# Mutating a minibinder against a Francisella BrnT toxin

The target was a BrnT family toxin from Francisella.

Target sequence: MLEFEWDNKKNKSNIEKHKLPFELAKYVFECGNFERYIDDKKQYNETRYIGFGELENILFCVSYTIRKNKIRIISFRRARQKELDKVRAKK

Starting minibinder: SEEVRRAIRFYLKVLEKYSAKEIIEALELAATGTSPEALKEAPKGQKELLLAILMFNYAVKNDR

In silico complex, binder last:
């Protein structure tokens, strides 16, 4: 079973920006077509990932890192197919 | 589970309908324990958001 954590201030900010609570992001990880990529756009102190998956035929992306075997959610928003296509092309 | 998926579908639809402020307020109210009387007296948008949140929480709790 995957374990999740997040900063409550970031969850609130994510709702303000995207109207999506992080609790729903857990289910993106469990979808059958989840795809994970390393996010190397910024210099980070730790590896960051961007994951794509569908919930109820809507494409989402989740930005996260892994700390002590827990998934730390950073952001959660709807994604456009163009975004997934771009990440797939770089792989 | 199918129950969780149906709860997520409803929740996603409701989240699109309301403002971020309304969503945050409903989440805060749900976290403090919602009484039946408070639910009956809440504005219509608050009721629908609370219902979606509570249905999701219930479905997730029963989906072990």
């Amino acid at each position: 079973m995957l374990e999740f954590e997040w900063d409550n201030k970031k969850n609130k900010s994510n709702i303000e920006k995207h109207k999506l609570p992080f609790e729903l992001a857990k289910y993106v990880f469990e979808c059958g077509n989840f795809e994970r990529y390393i996010d190397d756009k910024k210099q980070y102190n730790e590896t960051r990932y961007i994951g794509f998956g569908e919930l109820e035929n809507i494409l989402f992306c989740v930005s996260y890192t892994i700390r002590k075997n827990k998934i730390r959610i950073i952001s959660f928003r709807r994604a456009r197919q163009k975004e997934l296509d771009k990440v797939r092309a770089k792989k | 589970s199918e129950e969780v998926r149906r709860a997520i579908r409803f929740y996603l639809k409701v989240l699109e309908k309301y403002s971020a402020k309304e969503i945050i307020e409903a989440l805060e109210l749900a976290a403090t324990g919602t009484s039946p009387e408070a639910l009956k007296e809440a504005p219509k948008g608050q009721k629908e958001l609370l219902l979606a949140i509570l249905m999701f929480n219930y479905a997730v709790k029963n989906d072990r």

All structures and binding effects described here are computed predictions, not measurements.

## Trial 1: Tyr18Phe + Ala20Gly + Val60Ala

These mutations were predicted to be neutral, so the starting design remained the parent sequence, the one on which further mutations were built. Binder loop residue 18 still hydrogen-bonded to target Lys19 through its backbone, which needs no tyrosine hydroxyl. Shrinking Ala20 in helix 2 loosened its contact with target Ile15 and Glu16, while shrinking Val60 in helix 4 did the same at target Tyr27. Neither contact seemed essential.

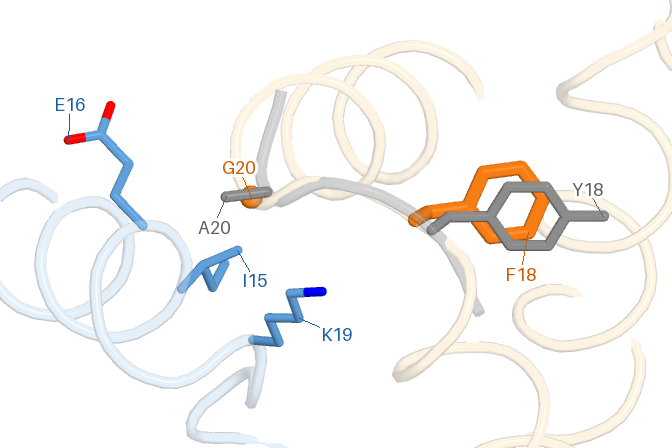
Ala20Gly and Tyr18Phe with target Ile15, Glu16 and Lys19, showing old side chains in gray, new ones in orange and target residues in blue. These views use one predicted model apiece and draw its polar contacts as dashes; the text goes by what most predictions agree on, which may be fewer bonds.

## Trial 2: Glu2Arg + Tyr18Phe + Asp63Ala

This variant was predicted to bind more tightly and became the parent sequence. Binder positions 2 and 63, in helices 1 and 4, had no stable contact with the target before or after, and Phe18 kept the backbone bond to target Lys19. Binder Glu16 lost its packing against target Arg78 but retained their salt bridge. The contacts did not explain the gain.

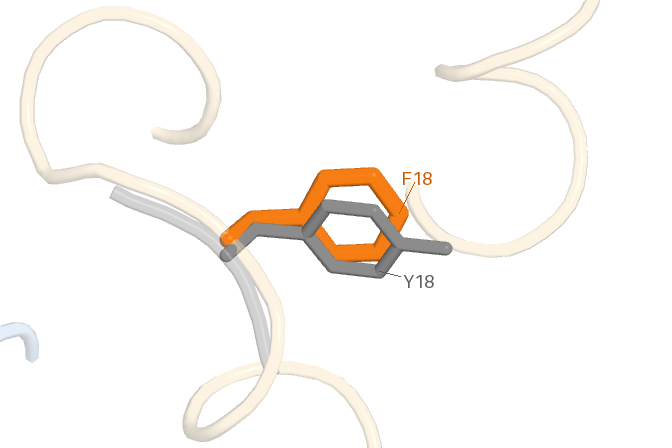
A close-up of Tyr18Phe, with no target residue near enough to be drawn.

## Trial 3: Arg9Tyr + Leu12Met + Phe56Tyr

The combination was predicted to be strongly deleterious and was dropped. In binder helix 1, Tyr9 still lay against target Glu56 but could not replace arginine's salt bridge, while Met12 reached target Ile58 as well as Phe60. In helix 4, Tyr56 kept phenylalanine's contacts with target Glu23, Leu24 and Tyr27, adding hydrogen bonds to Tyr27 and the Glu23 backbone. Those additions may not have offset the lost charge pair.

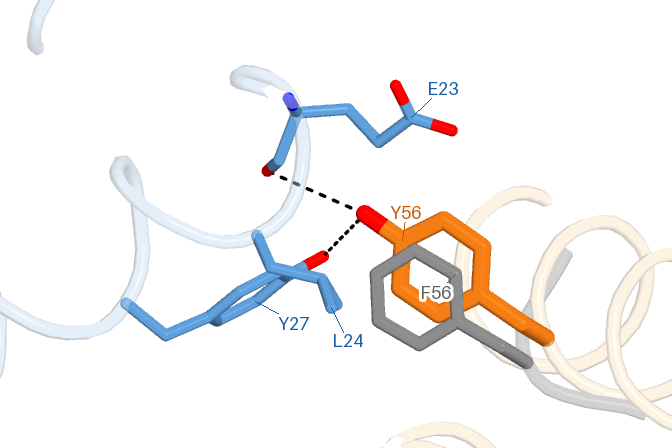
Phe56Tyr beside target Glu23, Leu24 and Tyr27.

## Trial 4: Leu15Ile + Ser19Glu + Ile24Glu

Much weaker binding was predicted, and the parent sequence stood. Binder Leu15 had rested on target Pro21, whereas Ile15 only grazed Lys19 and Leu20. Binder loop residue 19 lost its faint contact with target Lys19. In helix 2, Glu24 still met target Lys12 and Ile15, but brought a negative charge close to target Glu16, a plausible source of repulsion.

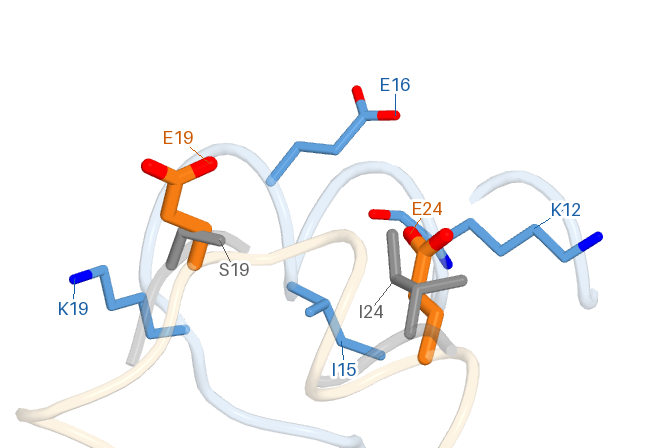
Ile24Glu and Ser19Glu with target Lys12, Ile15, Glu16 and Lys19.

## Trial 5: Leu12Thr + Glu16Asp + Ile24Ala

This set was predicted to be highly deleterious and was discarded. No reliable binding arrangement emerged, leaving only the old contacts to reason from. Binder Leu12 had covered target Phe60, Glu16 had paired with target Arg78, and Ile24 had leaned on target Lys12 and Ile15. Each replacement was smaller and may have fallen short, even though aspartate preserved the charge.

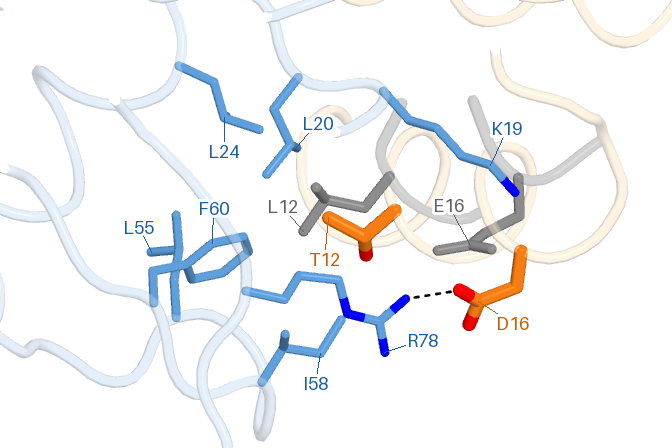
Leu12Thr and Glu16Asp with target residues including Lys19, Phe60 and Arg78.

## Trial 6: Leu15Glu + Glu16Gln + Ile24His

The variant was predicted to bind far more weakly and was not kept. Its position on the target was uncertain. The mutations put polar groups where binder Leu15 and Ile24 had met the nonpolar target residues Pro21 and Ile15, and removed the charge facing target Arg78. Any of these could have contributed.

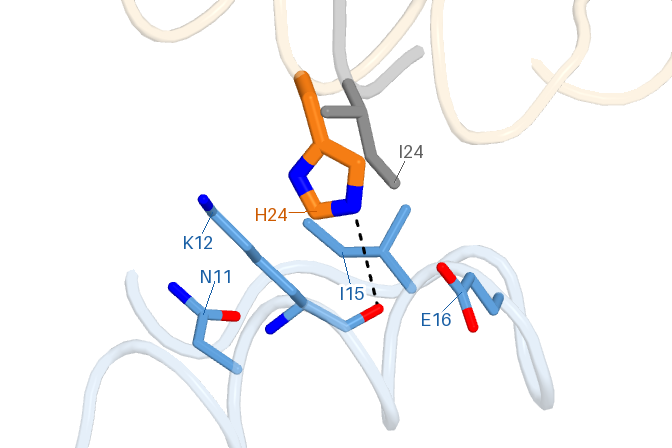
Ile24His near target Asn11, Lys12, Ile15 and Glu16.

## Trial 7: Tyr11Met + Lys13Arg + Ala20Gly

The predicted effect was neutral, leaving the parent sequence in place. In binder helix 1, Met11 only brushed target Leu24, where tyrosine had packed, and position 13 stayed out of steady contact. Gly20 again eased away from target Ile15 and Glu16. Binder Ile8, Leu15 and Val60 also lost their packing on target Leu24, Pro21 and Tyr27, respectively, suggesting that these contacts had some slack.

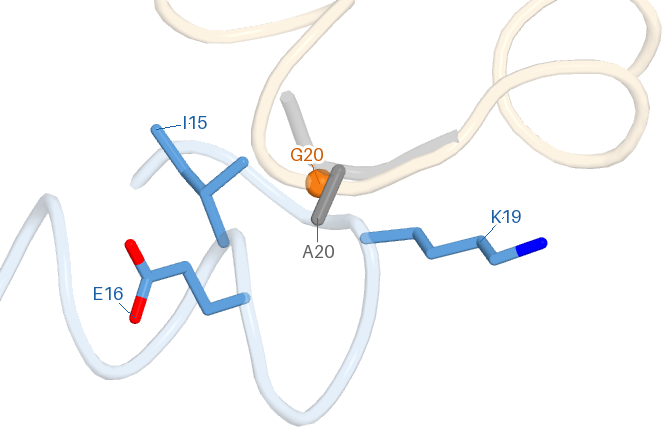
Ala20Gly beside target Ile15, Glu16 and Lys19.

## Trial 8: Arg9Ala + Tyr11Phe + Leu12Gln + Ala20Val

Together, these were predicted to be severely deleterious, and none was retained. The complex could not be modelled with confidence. Binder Ala9 had no charge to offer target Glu56, and polar Gln12 seemed a poor partner for target Phe60. Phe11 preserved the ring that had met target Leu24, while Val20 added bulk where alanine had already touched target Ile15 and Glu16.

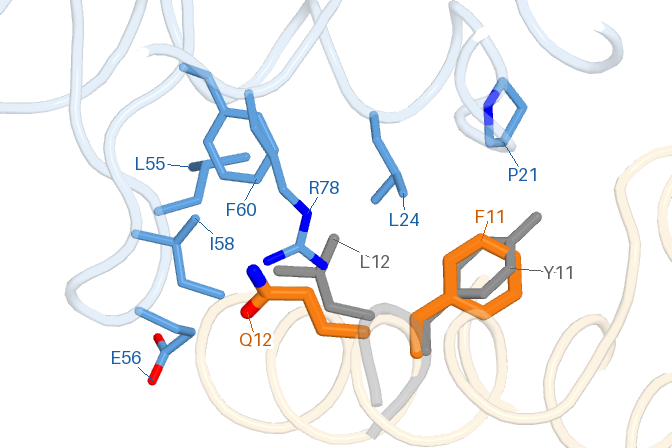
Leu12Gln and Tyr11Phe, overlaid on the parent sequence's pose, with target residues including Pro21, Leu24 and Phe60.

## Trial 9: Phe10Glu + Phe18Tyr + Ala63Asp

Predicted binding was essentially unchanged, so the parent sequence stayed. Binder positions 10 and 63 made no lasting target contact in either form, and Tyr18 kept the backbone bond to target Lys19. Undoing most of trial 2 without a clear cost hinted that Glu2Arg had mattered there, although the accompanying Phe10Glu left this unsettled.

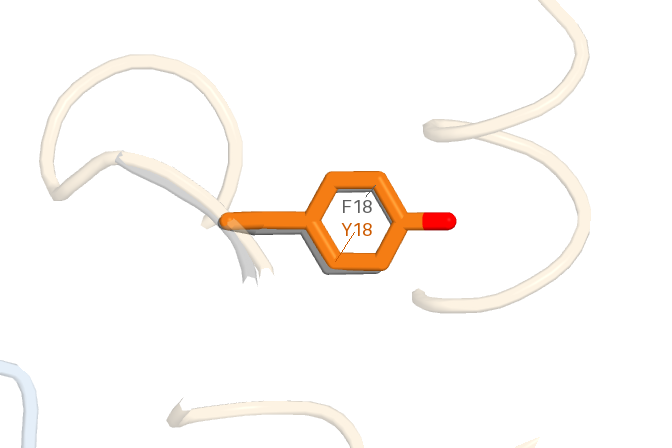
The Phe18Tyr site, where no target residue lies close enough to appear.

## Trial 10: Arg5Gln + Phe18Asn + Ile23Leu + Leu27Ile

A large loss of binding was predicted, and the variant was set aside. It had no dependable placement on the target. Binder Ile23 had packed against target Ile15 and Lys19, while Arg5 had only skimmed target Glu56, and Leu27 target Ile15 and Pro21. Altered branching in helix 2, or removal of the ring at loop position 18, might have disturbed the surface presented to the target.

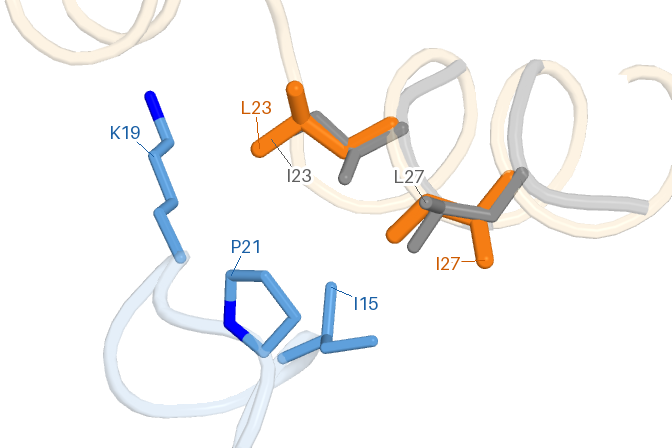
Ile23Leu and Leu27Ile with target Ile15, Lys19 and Pro21.

## Trial 11: Arg9Tyr + Phe18Gln + Ser19Tyr

These mutations were predicted to weaken binding greatly and went no further. No convincing complex was obtained. Binder position 9 again lacked the charge that had paired with target Glu56. The loop beside target Lys19 also lost its ring at position 18 and gained a bulky one at 19, possibly upsetting the backbone geometry behind its hydrogen bond.

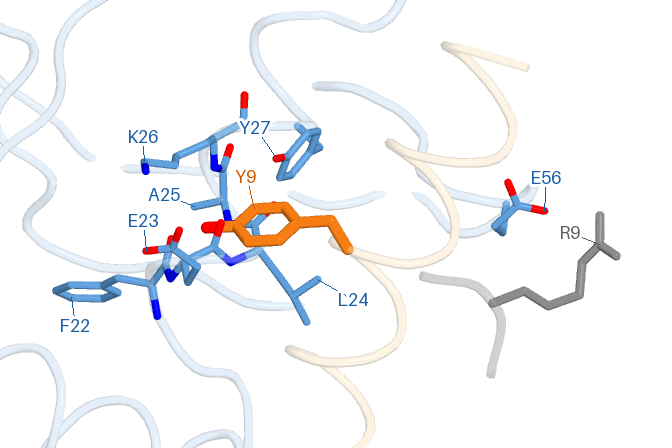
Arg9Tyr, superimposed on the parent sequence's pose, with target residues including Glu23, Tyr27 and Glu56.

## Trial 12: Ala20Gly + Gly33Tyr + Lys47Arg + Arg64Gln

This combination was predicted to be beneficial, and the whole set entered the parent sequence. Binder loop positions 33 and 64 and helix 4 position 47 had no persistent target contacts before or after. Gly20 made only glancing contact with target Ile15 and Glu16, and binder Glu16 lost its backbone bond to target Lys19. These changes offered no clear reason for the gain, and Ala20Gly had previously appeared in neutral variants.

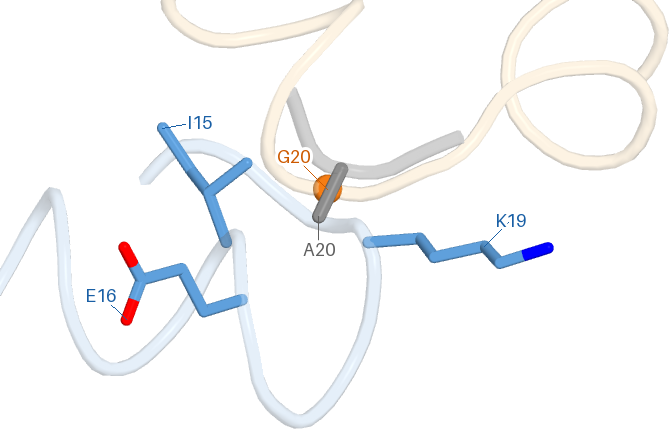
Ala20Gly with the neighboring target residues Ile15, Glu16 and Lys19.

## Trial 13: Arg5Tyr + Tyr11His + Ile23Asp

Far weaker binding was predicted than for the updated parent sequence, which was retained. The variant's binding geometry was unresolved. Binder Asp23 put a charge where isoleucine had fitted against target Ile15 and Lys19, and His11 offered target Leu24 a more polar partner. Both plausibly hurt hydrophobic packing, while Tyr5 replaced an arginine only marginally involved with target Glu56.

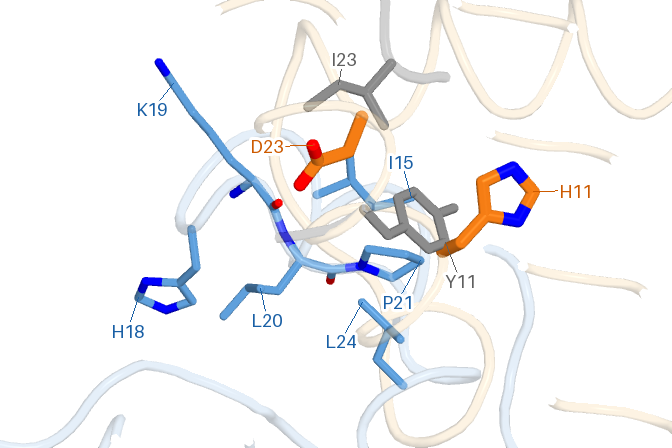
Tyr11His and Ile23Asp, placed on the parent sequence's pose, with target residues including Ile15, Lys19 and Leu24.

## Trial 14: Arg9Thr + Glu16Gln + Phe56Ile

The mutations were predicted to be strongly deleterious and were rejected. Binder Thr9 and Gln16 lost the salt bridges to target Glu56 and Arg78, retaining only faint contact. Binder Ile56 scarcely reached target Leu24, where phenylalanine had spanned Glu23, Leu24 and Tyr27. New packing by binder Arg5 on target Glu56 and binder Leu27 on target Pro21 apparently could not compensate.

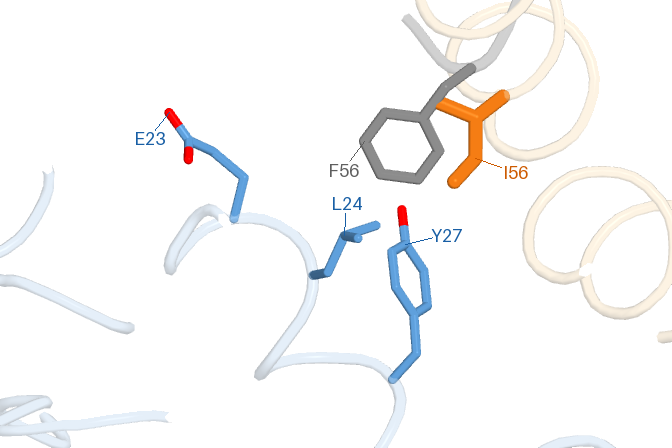
Phe56Ile facing target Glu23, Leu24 and Tyr27.

## Trial 15: Arg9Met + Tyr11Leu + Phe56Leu

This variant was predicted to bind much more weakly, so nothing was carried forward. Binder Met9 kept contact with target Glu56 without the salt bridge, and Leu11 still packed on target Leu24. Binder Leu56 only grazed target Leu24 and Tyr27, and binder Val4 lost its hold on that tyrosine. Keeping these side chains nonpolar seemed insufficient without the charge and the broad ring.

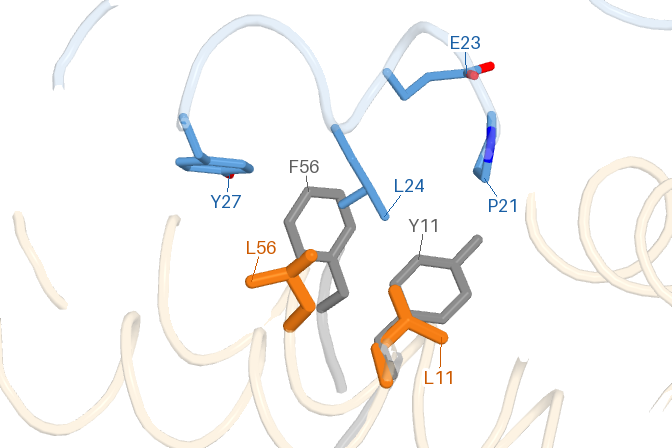
Phe56Leu and Tyr11Leu with target Pro21, Glu23, Leu24 and Tyr27.

## Trial 16: Val4Ile + Ile23Leu + Phe56Leu

Though chemically conservative, this set was predicted to be highly deleterious and was not adopted. Binder Ile4 maintained contact with target Tyr27, as did Leu23 with target Ile15 and Lys19. Binder Leu56 packed on target Leu24 but lost Glu23 and Tyr27. Binder Arg5 gained a salt bridge to target Glu56, to no evident avail. The missing ring was a likely cause, though Ile23Leu had also featured in trial 10.

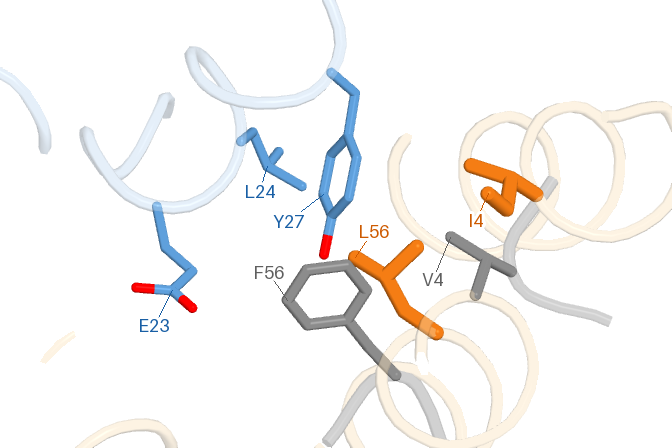
Phe56Leu and Val4Ile beside target Glu23, Leu24 and Tyr27.

## The resulting design

The best design came from trial 12 and was predicted to bind more tightly than the start, with a confidently modelled interface. It carried Glu2Arg + Tyr18Phe + Ala20Gly + Gly33Tyr + Lys47Arg + Asp63Ala + Arg64Gln.

Final sequence: SREVRRAIRFYLKVLEKFSGKEIIEALELAATYTSPEALKEAPKGQRELLLAILMFNYAVKNAQ

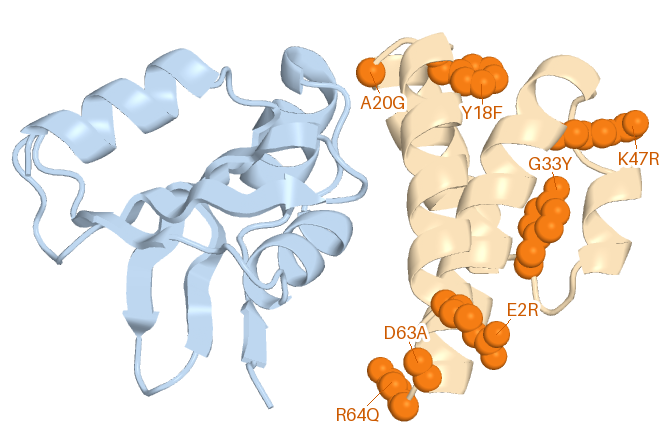
The final complex, with the target in pale blue, the binder in pale orange and side chains that differ from the start as orange spheres.

## What this target wants from a binder

The predictions favored preserving the original interface, with gains arising from mutations largely outside it. Because mutations always came in groups, each positional preference is an inference.

Hydrophobic packing appeared central. The favored design placed binder Phe56 across target Glu23, Leu24 and Tyr27, supported by Val4, Ile8 and Tyr11. Binder Leu12 met target Phe60, Leu15 met target Pro21, and Ile23 and Ile24 shared target Ile15. Every variant replacing binder Leu12, Leu15, Ile23, Ile24 or Phe56 was predicted to bind far more weakly, even with similar side chains.

Charge pairing was also favored: binder Arg9 with target Glu56, and binder Glu16 with target Arg78. The final model additionally paired binder Glu28 with target Lys12, though that position was never varied. Binder position 18 accepted phenylalanine or tyrosine while its backbone bonded to target Lys19. Position 20 tolerated glycine or alanine, position 11 methionine, and position 60 alanine.

The predictions argued against removing the charges at binder positions 9 and 16, shortening Glu16, swapping Phe56 for an aliphatic residue or tyrosine, and putting polar groups at 12, 15, 23 or 24, particularly an acid next to the target's Glu16.